# A minibinder for a bacterial polymerase nucleotidyl transferase domain-containing protein

Target sequence: MVDPTVVTVVRNYLQTLHDYGLEVRFGVVFGSWGHGKADEWSDIDLLVVSPRFDNQRNRRDVDLLWRLAARSDSRIEPIPCGERQWLEDNSSAIVEIARREGEPIHLPGQDNVVDAQNK

Starting binder: MSPQELFREIARALADAGLPPEIFYRFRKYKRRVKRAARREPRRVREILSELLNWAKEVIKNN

Predicted starting complex, target first:
């Protein structure tokens, strides 16, 4: 579904966030990349799921999302999402779209163990 | 250099310069201007990128 080069870019971005001290559970790529209508100016809409966003949104963490997106790949449009919000919030249209249509992207080495069980 | 590549290089230069976070709100406005022009007035894309480049040079110089 999502272009492999975009997956690589997003994985590297999530790793960079982790390296700068933001605990990230995973990202979710959604929007135009899920509809085959992406062009060279299309944003990479990315939900960044982190327990850091479960309570009040820390401005420094949000600013870090945007600074590191500009550094890594300026197509990235990061959207903070709490871990509890991801699991429980049914009032956000963006979160519901990401759940239904988005592609989860995990940090390198944090892939789901489901594949290991299937072997 | 393509307009997309130039835009990306400007973004990276801003991010590497250690600028205050307010700078990135203005950068996002430029990003939206470029996207709108690319769809509606493609001939203006390089003009907007020239404005963005000049602004970026100025804020980096003054940091």
């Amino acid at each position: 579904m999502v272009d492999p080069t975009v997956v690589t870019v997003v994985r590297n971005y999530l790793q960079t966030l982790h390296d700068y001290g933001l605990e990230v559970r995973f990202g979710v790529v959604f929007g135009s990349w899920g509809h085959g209508k992406a062009d060279e100016w299309s944003d990479i809409d990315l939900l960044v799921v982190s327990p850091r966003f479960d309570n009040q949104r820390n401005r420094r963490d949000v600013d870090l999302l945007w600074r590191l997106a500009a550094r890594s790949d300026s197509r990235i449009e990061p959207i903070p999402c709490g871990e509890r919000q991801w699991l429980e919030d049914n009032s956000s249209a963006i979160v519901e779209i990401a759940r239904r249509e988005g592609e989860p992207i995990h940090l390198p080495g944090q892939d789901n163990v489901v594949d290991a069980q299937n072997k | 250099m393509s307009p997309q590549e130039l835009f990306r290089e400007i973004a990276r230069a801003l991010a590497d310069a250690g600028l205050p976070p307010e700078i990135f709100y203005r950068f996002r406005k430029y990003k939206r201007r470029v996207k709108r022009a690319a769809r509606r007035e493609p001939r203006r894309v390089r003009e907007i990128l020239s404005e963005l480049l000049n602004w970026a040079k100025e804020v980096i110089k003054n940091n």

All structures and effects described here were computed, and none was measured in an experiment.

## Helices 1 and 2 against target A70 and W41

The first variant combined R12→F in binder helix 1 with F27→E in helix 2. It was expected to be a weaker binder than the reference, the best design so far and at this point the starting one. R12 had rested against target R71, while F27 only grazed target S74. The variant could not be placed reliably on the target, so its contacts were unknown. A charge at the formerly hydrophobic position 27 may have been costly.

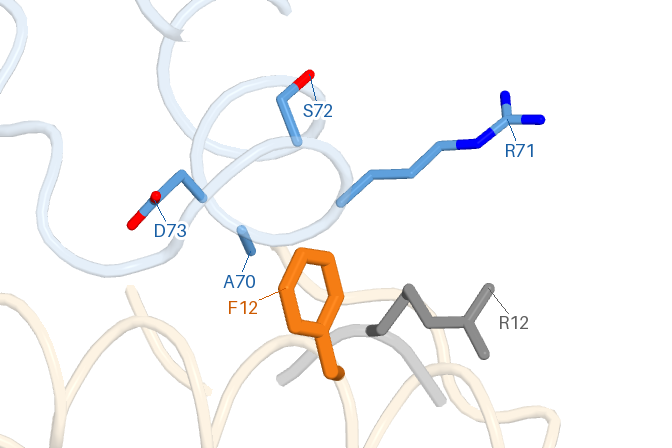
R12→F overlaid on the reference pose near target A70, R71, S72 and D73, with the old side chain gray, the new one orange and target residues blue. Each close-up shows one of several predicted models, with close polar atoms joined by dashes; some don't hold up in repeat predictions, and the text doesn't count them.

Q4→V, A11→F and K31→N together were predicted to leave the stability of the complex about unchanged. V4 still lay against target E40 and W41, without glutamine's hydrogen bond to E40. F11 extended alanine's contact with target A70 to W66 and S74. K31 had formed salt bridges with target D43 and E77 and a hydrogen bond to the S74 backbone, whereas N31 only hydrogen-bonded to D43. Added packing may have offset the polar losses. The reference was kept.

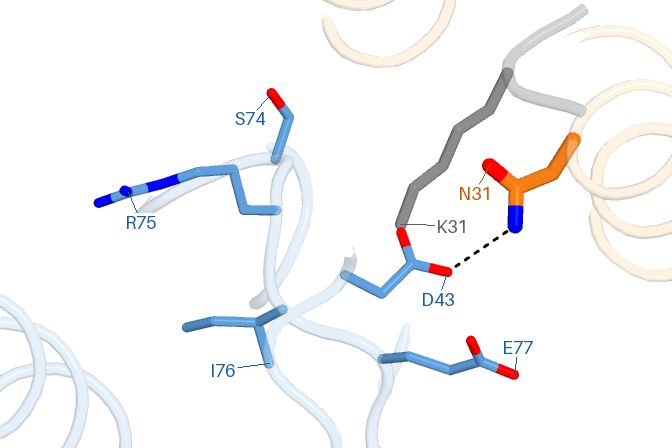
K31→N with target D43, S74, R75, I76 and E77.

Pairing F24→S with K35→G, both in helix 2, was predicted to destabilize the complex. F24 had covered target R67 and A70, and K35 had lain against target D43 in a salt bridge. No dependable binding mode emerged. Serine offers little nonpolar surface and glycine tends to loosen a helix, so either could have contributed.

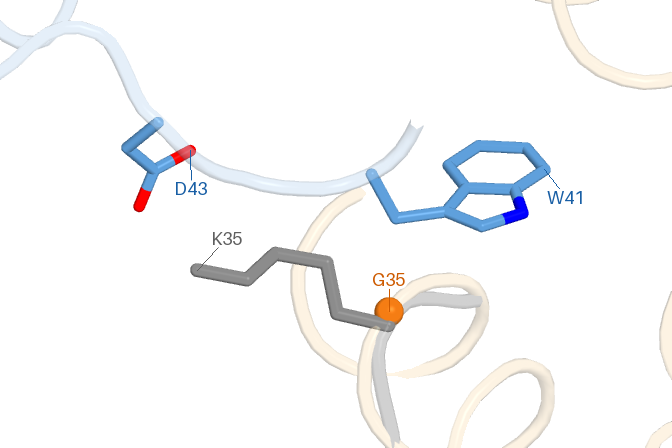
K35→G overlaid on the reference pose, with target W41 and D43.

With A11→E and F24→M, the design was expected to be a weaker binder, and its position on the target was uncertain. Both original residues had touched target A70. Glutamate would bring a charge to that small nonpolar patch, while methionine would replace a flat ring with a flexible chain.

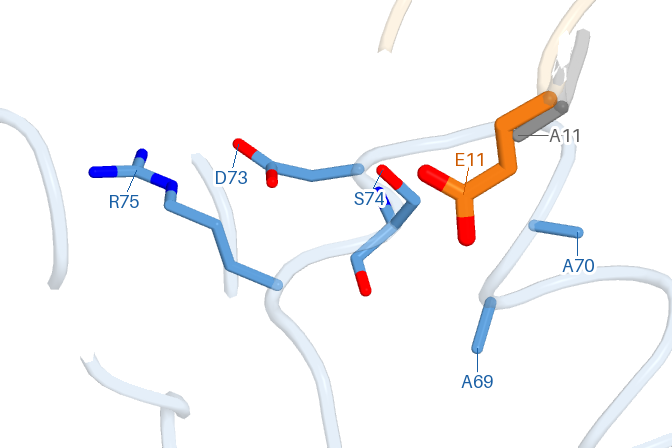
A11→E overlaid on the reference pose, with target A69, A70, D73, S74 and R75.

The next variant carried A15→V and A38→L and was predicted to destabilize the complex. A15 in helix 1 had sat against target A70 and R71, and A38 in helix 2 against target W41. Alanine lets a helix approach closely, so larger side chains may have crowded these spots, though no trustworthy structure was available to check.

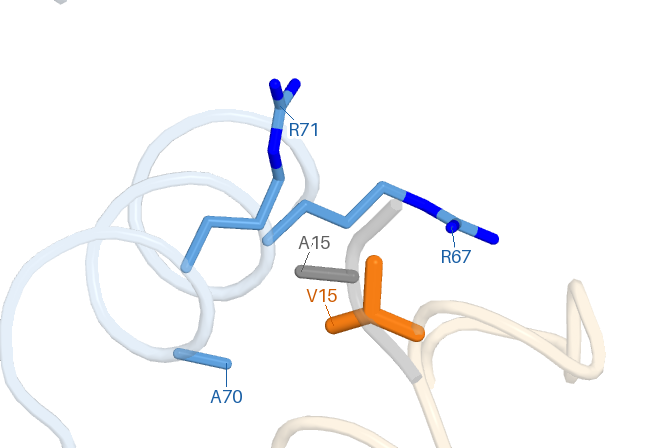
A15→V with target R67, A70 and R71.

## The charged edges near target D43, E40 and R71

D16→Q, F27→Y and K35→R gave a variant expected to bind about as well as the reference, which stayed in place. Q16 gave up aspartate's salt bridge to target R71. Y27 settled against target A70, where phenylalanine had only brushed S74. R35 preserved both the packing and the salt bridge with target D43, as suits an exchange between positive residues.

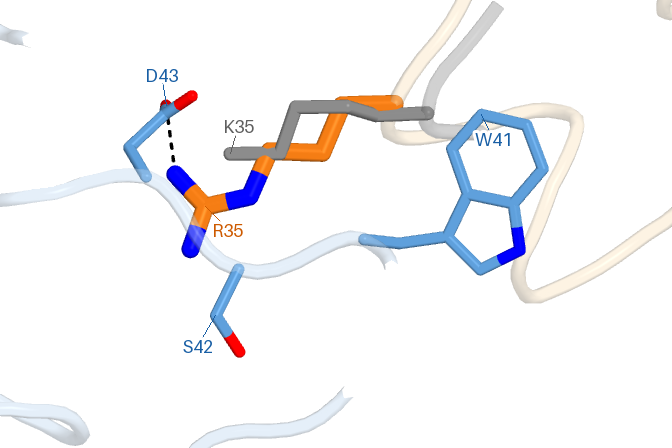
K35→R with target W41, S42 and D43.

Predicted stability also stayed about level with R12→V and K35→S, and neither edit was kept. V12 touched target A70 instead of R71, and S35 lay against target W41, with the D43 salt bridge gone. The binder shifted, bringing its F24 onto target W66 and its R28 onto target E77. The salt bridge at position 35 therefore seemed dispensable when other contacts could adjust.

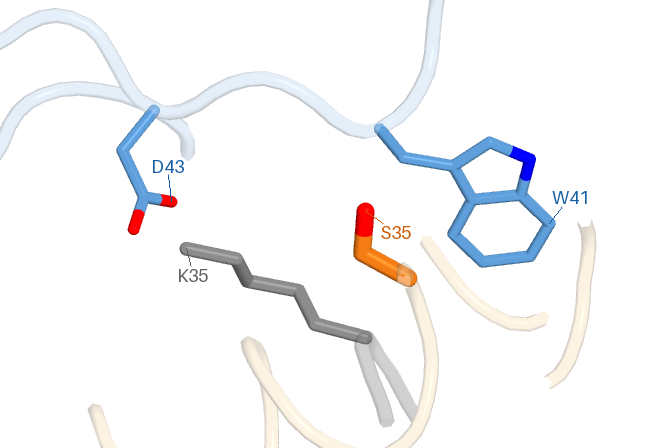
K35→S with target W41 and D43.

A variant with D16→I, F24→L and R28→Q was expected to be a weaker binder and found no convincing placement. The edits removed the charge paired with target R71, the ring over target R67 and A70, and the arginine lying on target W66. Every replacement of F24 had now fared poorly, suggesting that the ring mattered, although other edits always accompanied it.

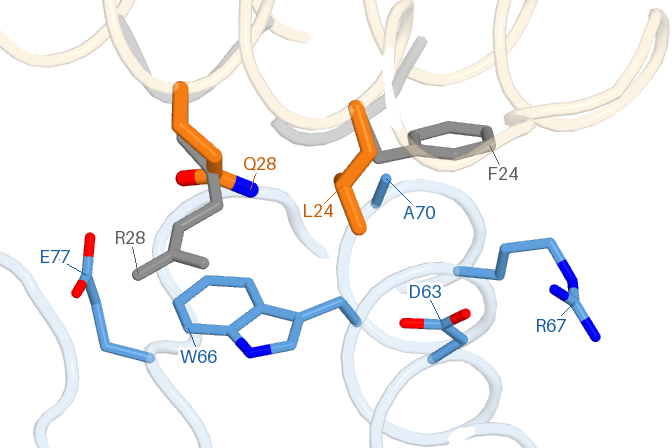
F24→L and R28→Q with target D63, W66, R67, A70 and E77.

R8→K together with K35→L was predicted to destabilize the complex. R8 in helix 1 had sat near the like-charged target R75, and lysine kept that charge. Leucine could not pair with target D43, but neither could the tolerated serine. A bulky nonpolar group beside the carboxylate may have been the difference; the new contacts could not be established.

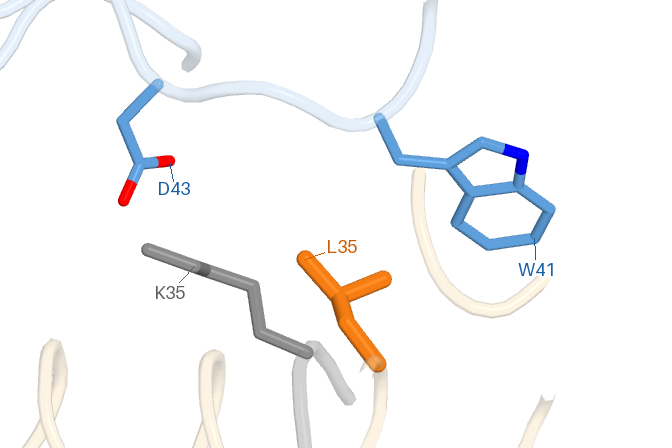
K35→L with target W41 and D43.

Combining Q4→E, E9→A and A38→L gave what was expected to be a weaker binder, without a well-defined pose. Q4 had hydrogen-bonded to target E40 and leaned on W41, while E9 had no lasting target contact. Unlike the earlier valine, glutamate at position 4 might repel E40. Leucine at 38 again raised the possibility of crowding against W41.

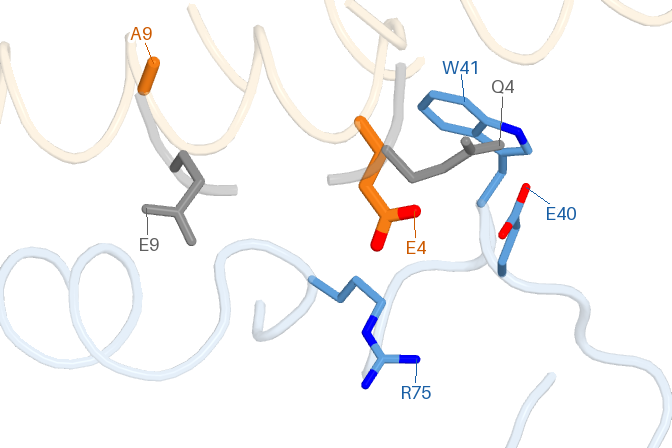
Q4→E and E9→A with target E40, W41 and R75.

## The aromatic positions near target S74 and W66

F7→L, A15→V and Y25→I were jointly predicted to destabilize the complex. F7 in helix 1 had spanned target W41 and S74, whereas Y25 in helix 2 had no persistent partner. The resulting pose was unreliable. Losing the ring at 7 could have mattered, as could placing a branched valine against target A70 and R71, an edit shared with an earlier setback.

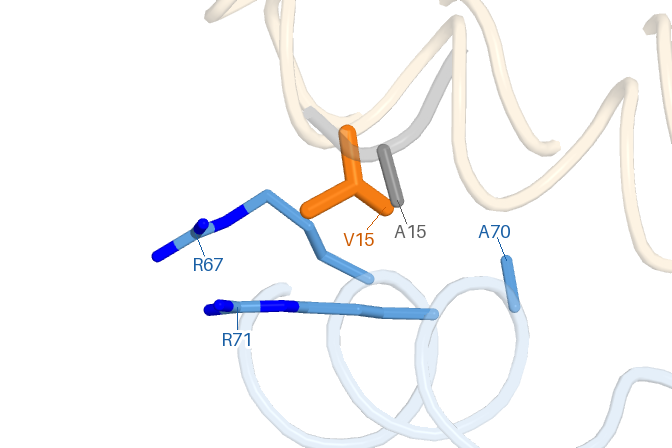
A15→V overlaid on the reference pose, with target R67, A70 and R71.

F27→I, with V59→A in helix 3, was predicted to stabilize the complex, and this variant became the reference. The faint contact between F27 and target S74 disappeared, and position 59 touched the target neither before nor after. Elsewhere, binder A15 and L19 gained backbone hydrogen bonds to target R67, while K35 stopped packing against target D43. The benefit was probably indirect, perhaps a change in how the helices settled together.

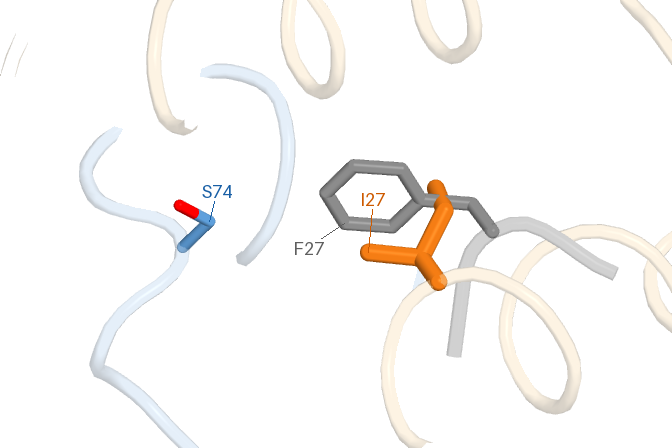
F27→I with target S74.

Introducing F7→H and R28→Y was expected to make a weaker binder than this new reference. F7 had by now only skimmed target W41 and S74, but R28 lay on target W66 and formed a salt bridge with E77. Tyrosine cannot supply that charge, and histidine is more polar than phenylalanine. With the placement uncertain, neither explanation could be singled out.

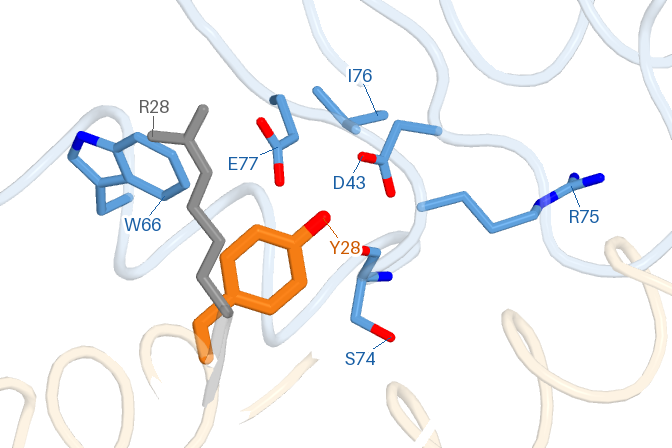
R28→Y overlaid on the reference pose, with target D43, W66, S74, R75, I76 and E77.

## The turn facing target D63 and R67, and the periphery

The variant with R12→E, L19→A and P21→A was expected to be a much stronger binder, and all three edits were carried forward. At the start of helix 2, P21 had simply rested on target D63. A21 packed against target V62 and W66 and made a backbone hydrogen bond to D63, plausibly because alanine has the amide hydrogen that proline lacks.

In the preceding loop, A19 retained the backbone hydrogen bond to target R67, and binder G18 added another. E12 lost arginine's hydrogen bond to the target R71 backbone and only grazed A70. A closer fit around the turn was the likeliest explanation, even though it brought binder E22 near the like-charged D63.

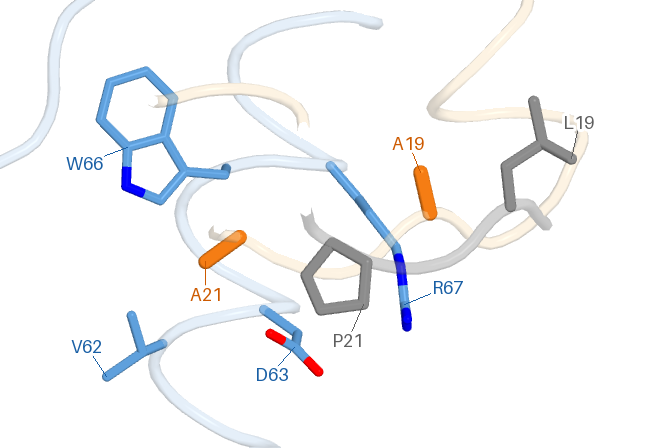
P21→A and L19→A with target V62, D63, W66 and R67.

E9→V in helix 1 and R46→E in helix 3 were predicted to stabilize the complex further, making this variant the reference. Neither position had a sustained target contact before or after, so the contacts did not explain the gain.

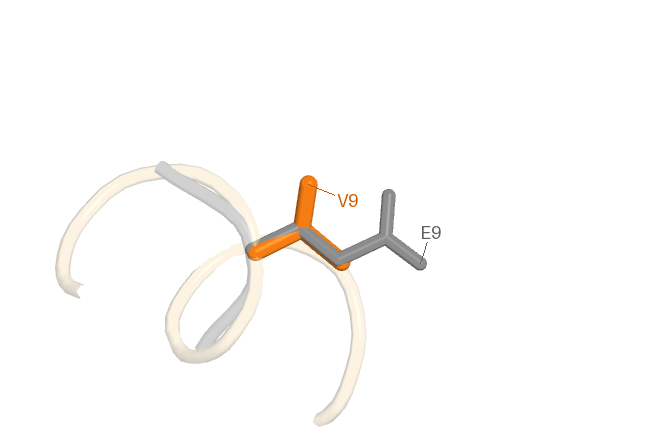
E9→V, with no target residue close enough to be drawn.

A19→P, A21→K and Y25→R came next and were predicted to destabilize the complex severely. A19 had hydrogen-bonded to target R67 through its backbone, A21 had fitted against target V62, D63 and W66, and Y25 had come to rest on W66. No credible pose remained. Proline may have distorted the loop, lysine may have been too long for the site, and arginine removed an aromatic partner for W66.

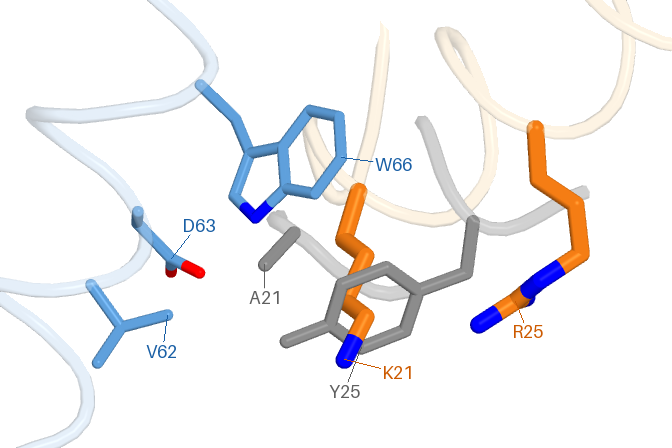
A21→K and Y25→R with target V62, D63 and W66.

With E5→A and E12→R in helix 1, the design was expected to be neither a stronger nor a weaker binder, and the reference stood. Position 5 had no steady partner with either side chain. In place of glutamate's slight contact with target A70, the restored arginine packed against target R71 despite their like charges. This suggested that the earlier large gain owed more to L19→A and P21→A than to R12→E.

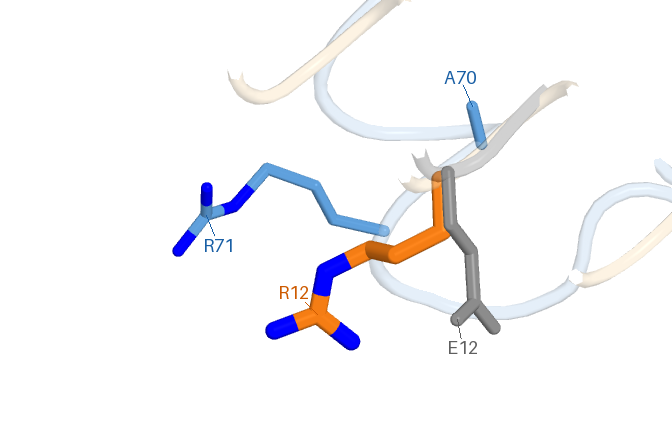
E12→R with target A70 and R71.

## What the predictions favored

The best design carried E9→V, R12→E, L19→A, P21→A, F27→I, R46→E and V59→A. It had a confidently modelled interface and was expected to be a much stronger binder than the starting design.

Final binder: MSPQELFRVIAEALADAGAPAEIFYRIRKYKRRVKRAARREPRRVEEILSELLNWAKEAIKNN

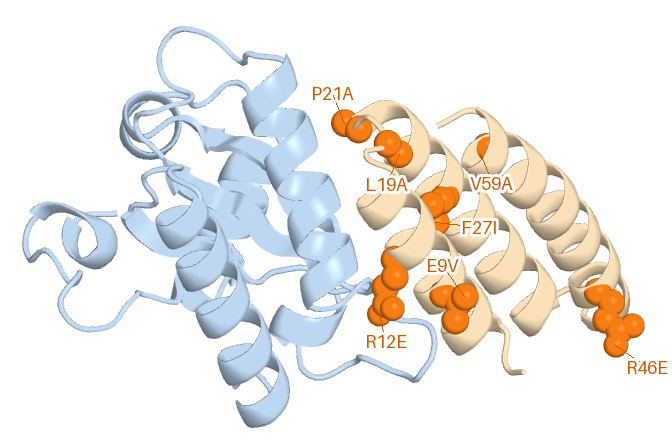
The whole final complex, with the target pale blue, the binder pale orange and side chains that differ from the start as orange spheres.

The predictions favored a binder that fitted closely along the target helix bearing V62, D63, W66, R67 and A70. Alanines at binder positions 15, 19 and 21 suited this surface, with backbone hydrogen bonds from 18 and 19 to target R67 and from 21 to D63. Aromatic F24 and Y25 covered target W66. At the other end, binder P3, Q4, V34, K35 and A38 surrounded target W41.

Complementary charges lined the edges: binder K31 paired with target D43, R39 with target D39, and D16 with target R71, while R28 lay against target E77. Variants that lost the salt bridges at 16, 31 or 35 could still hold level, and position 12 accepted either charge.

The predictions argued against replacing F7, F24 or R28, enlarging A15 or A38, and putting acidic residues at 4, 11 or 27. They also disfavored glycine or leucine at 35, and proline at 19 combined with long basic side chains at 21 and 25. Because every variant carried several edits, these preferences remained inferences from combinations.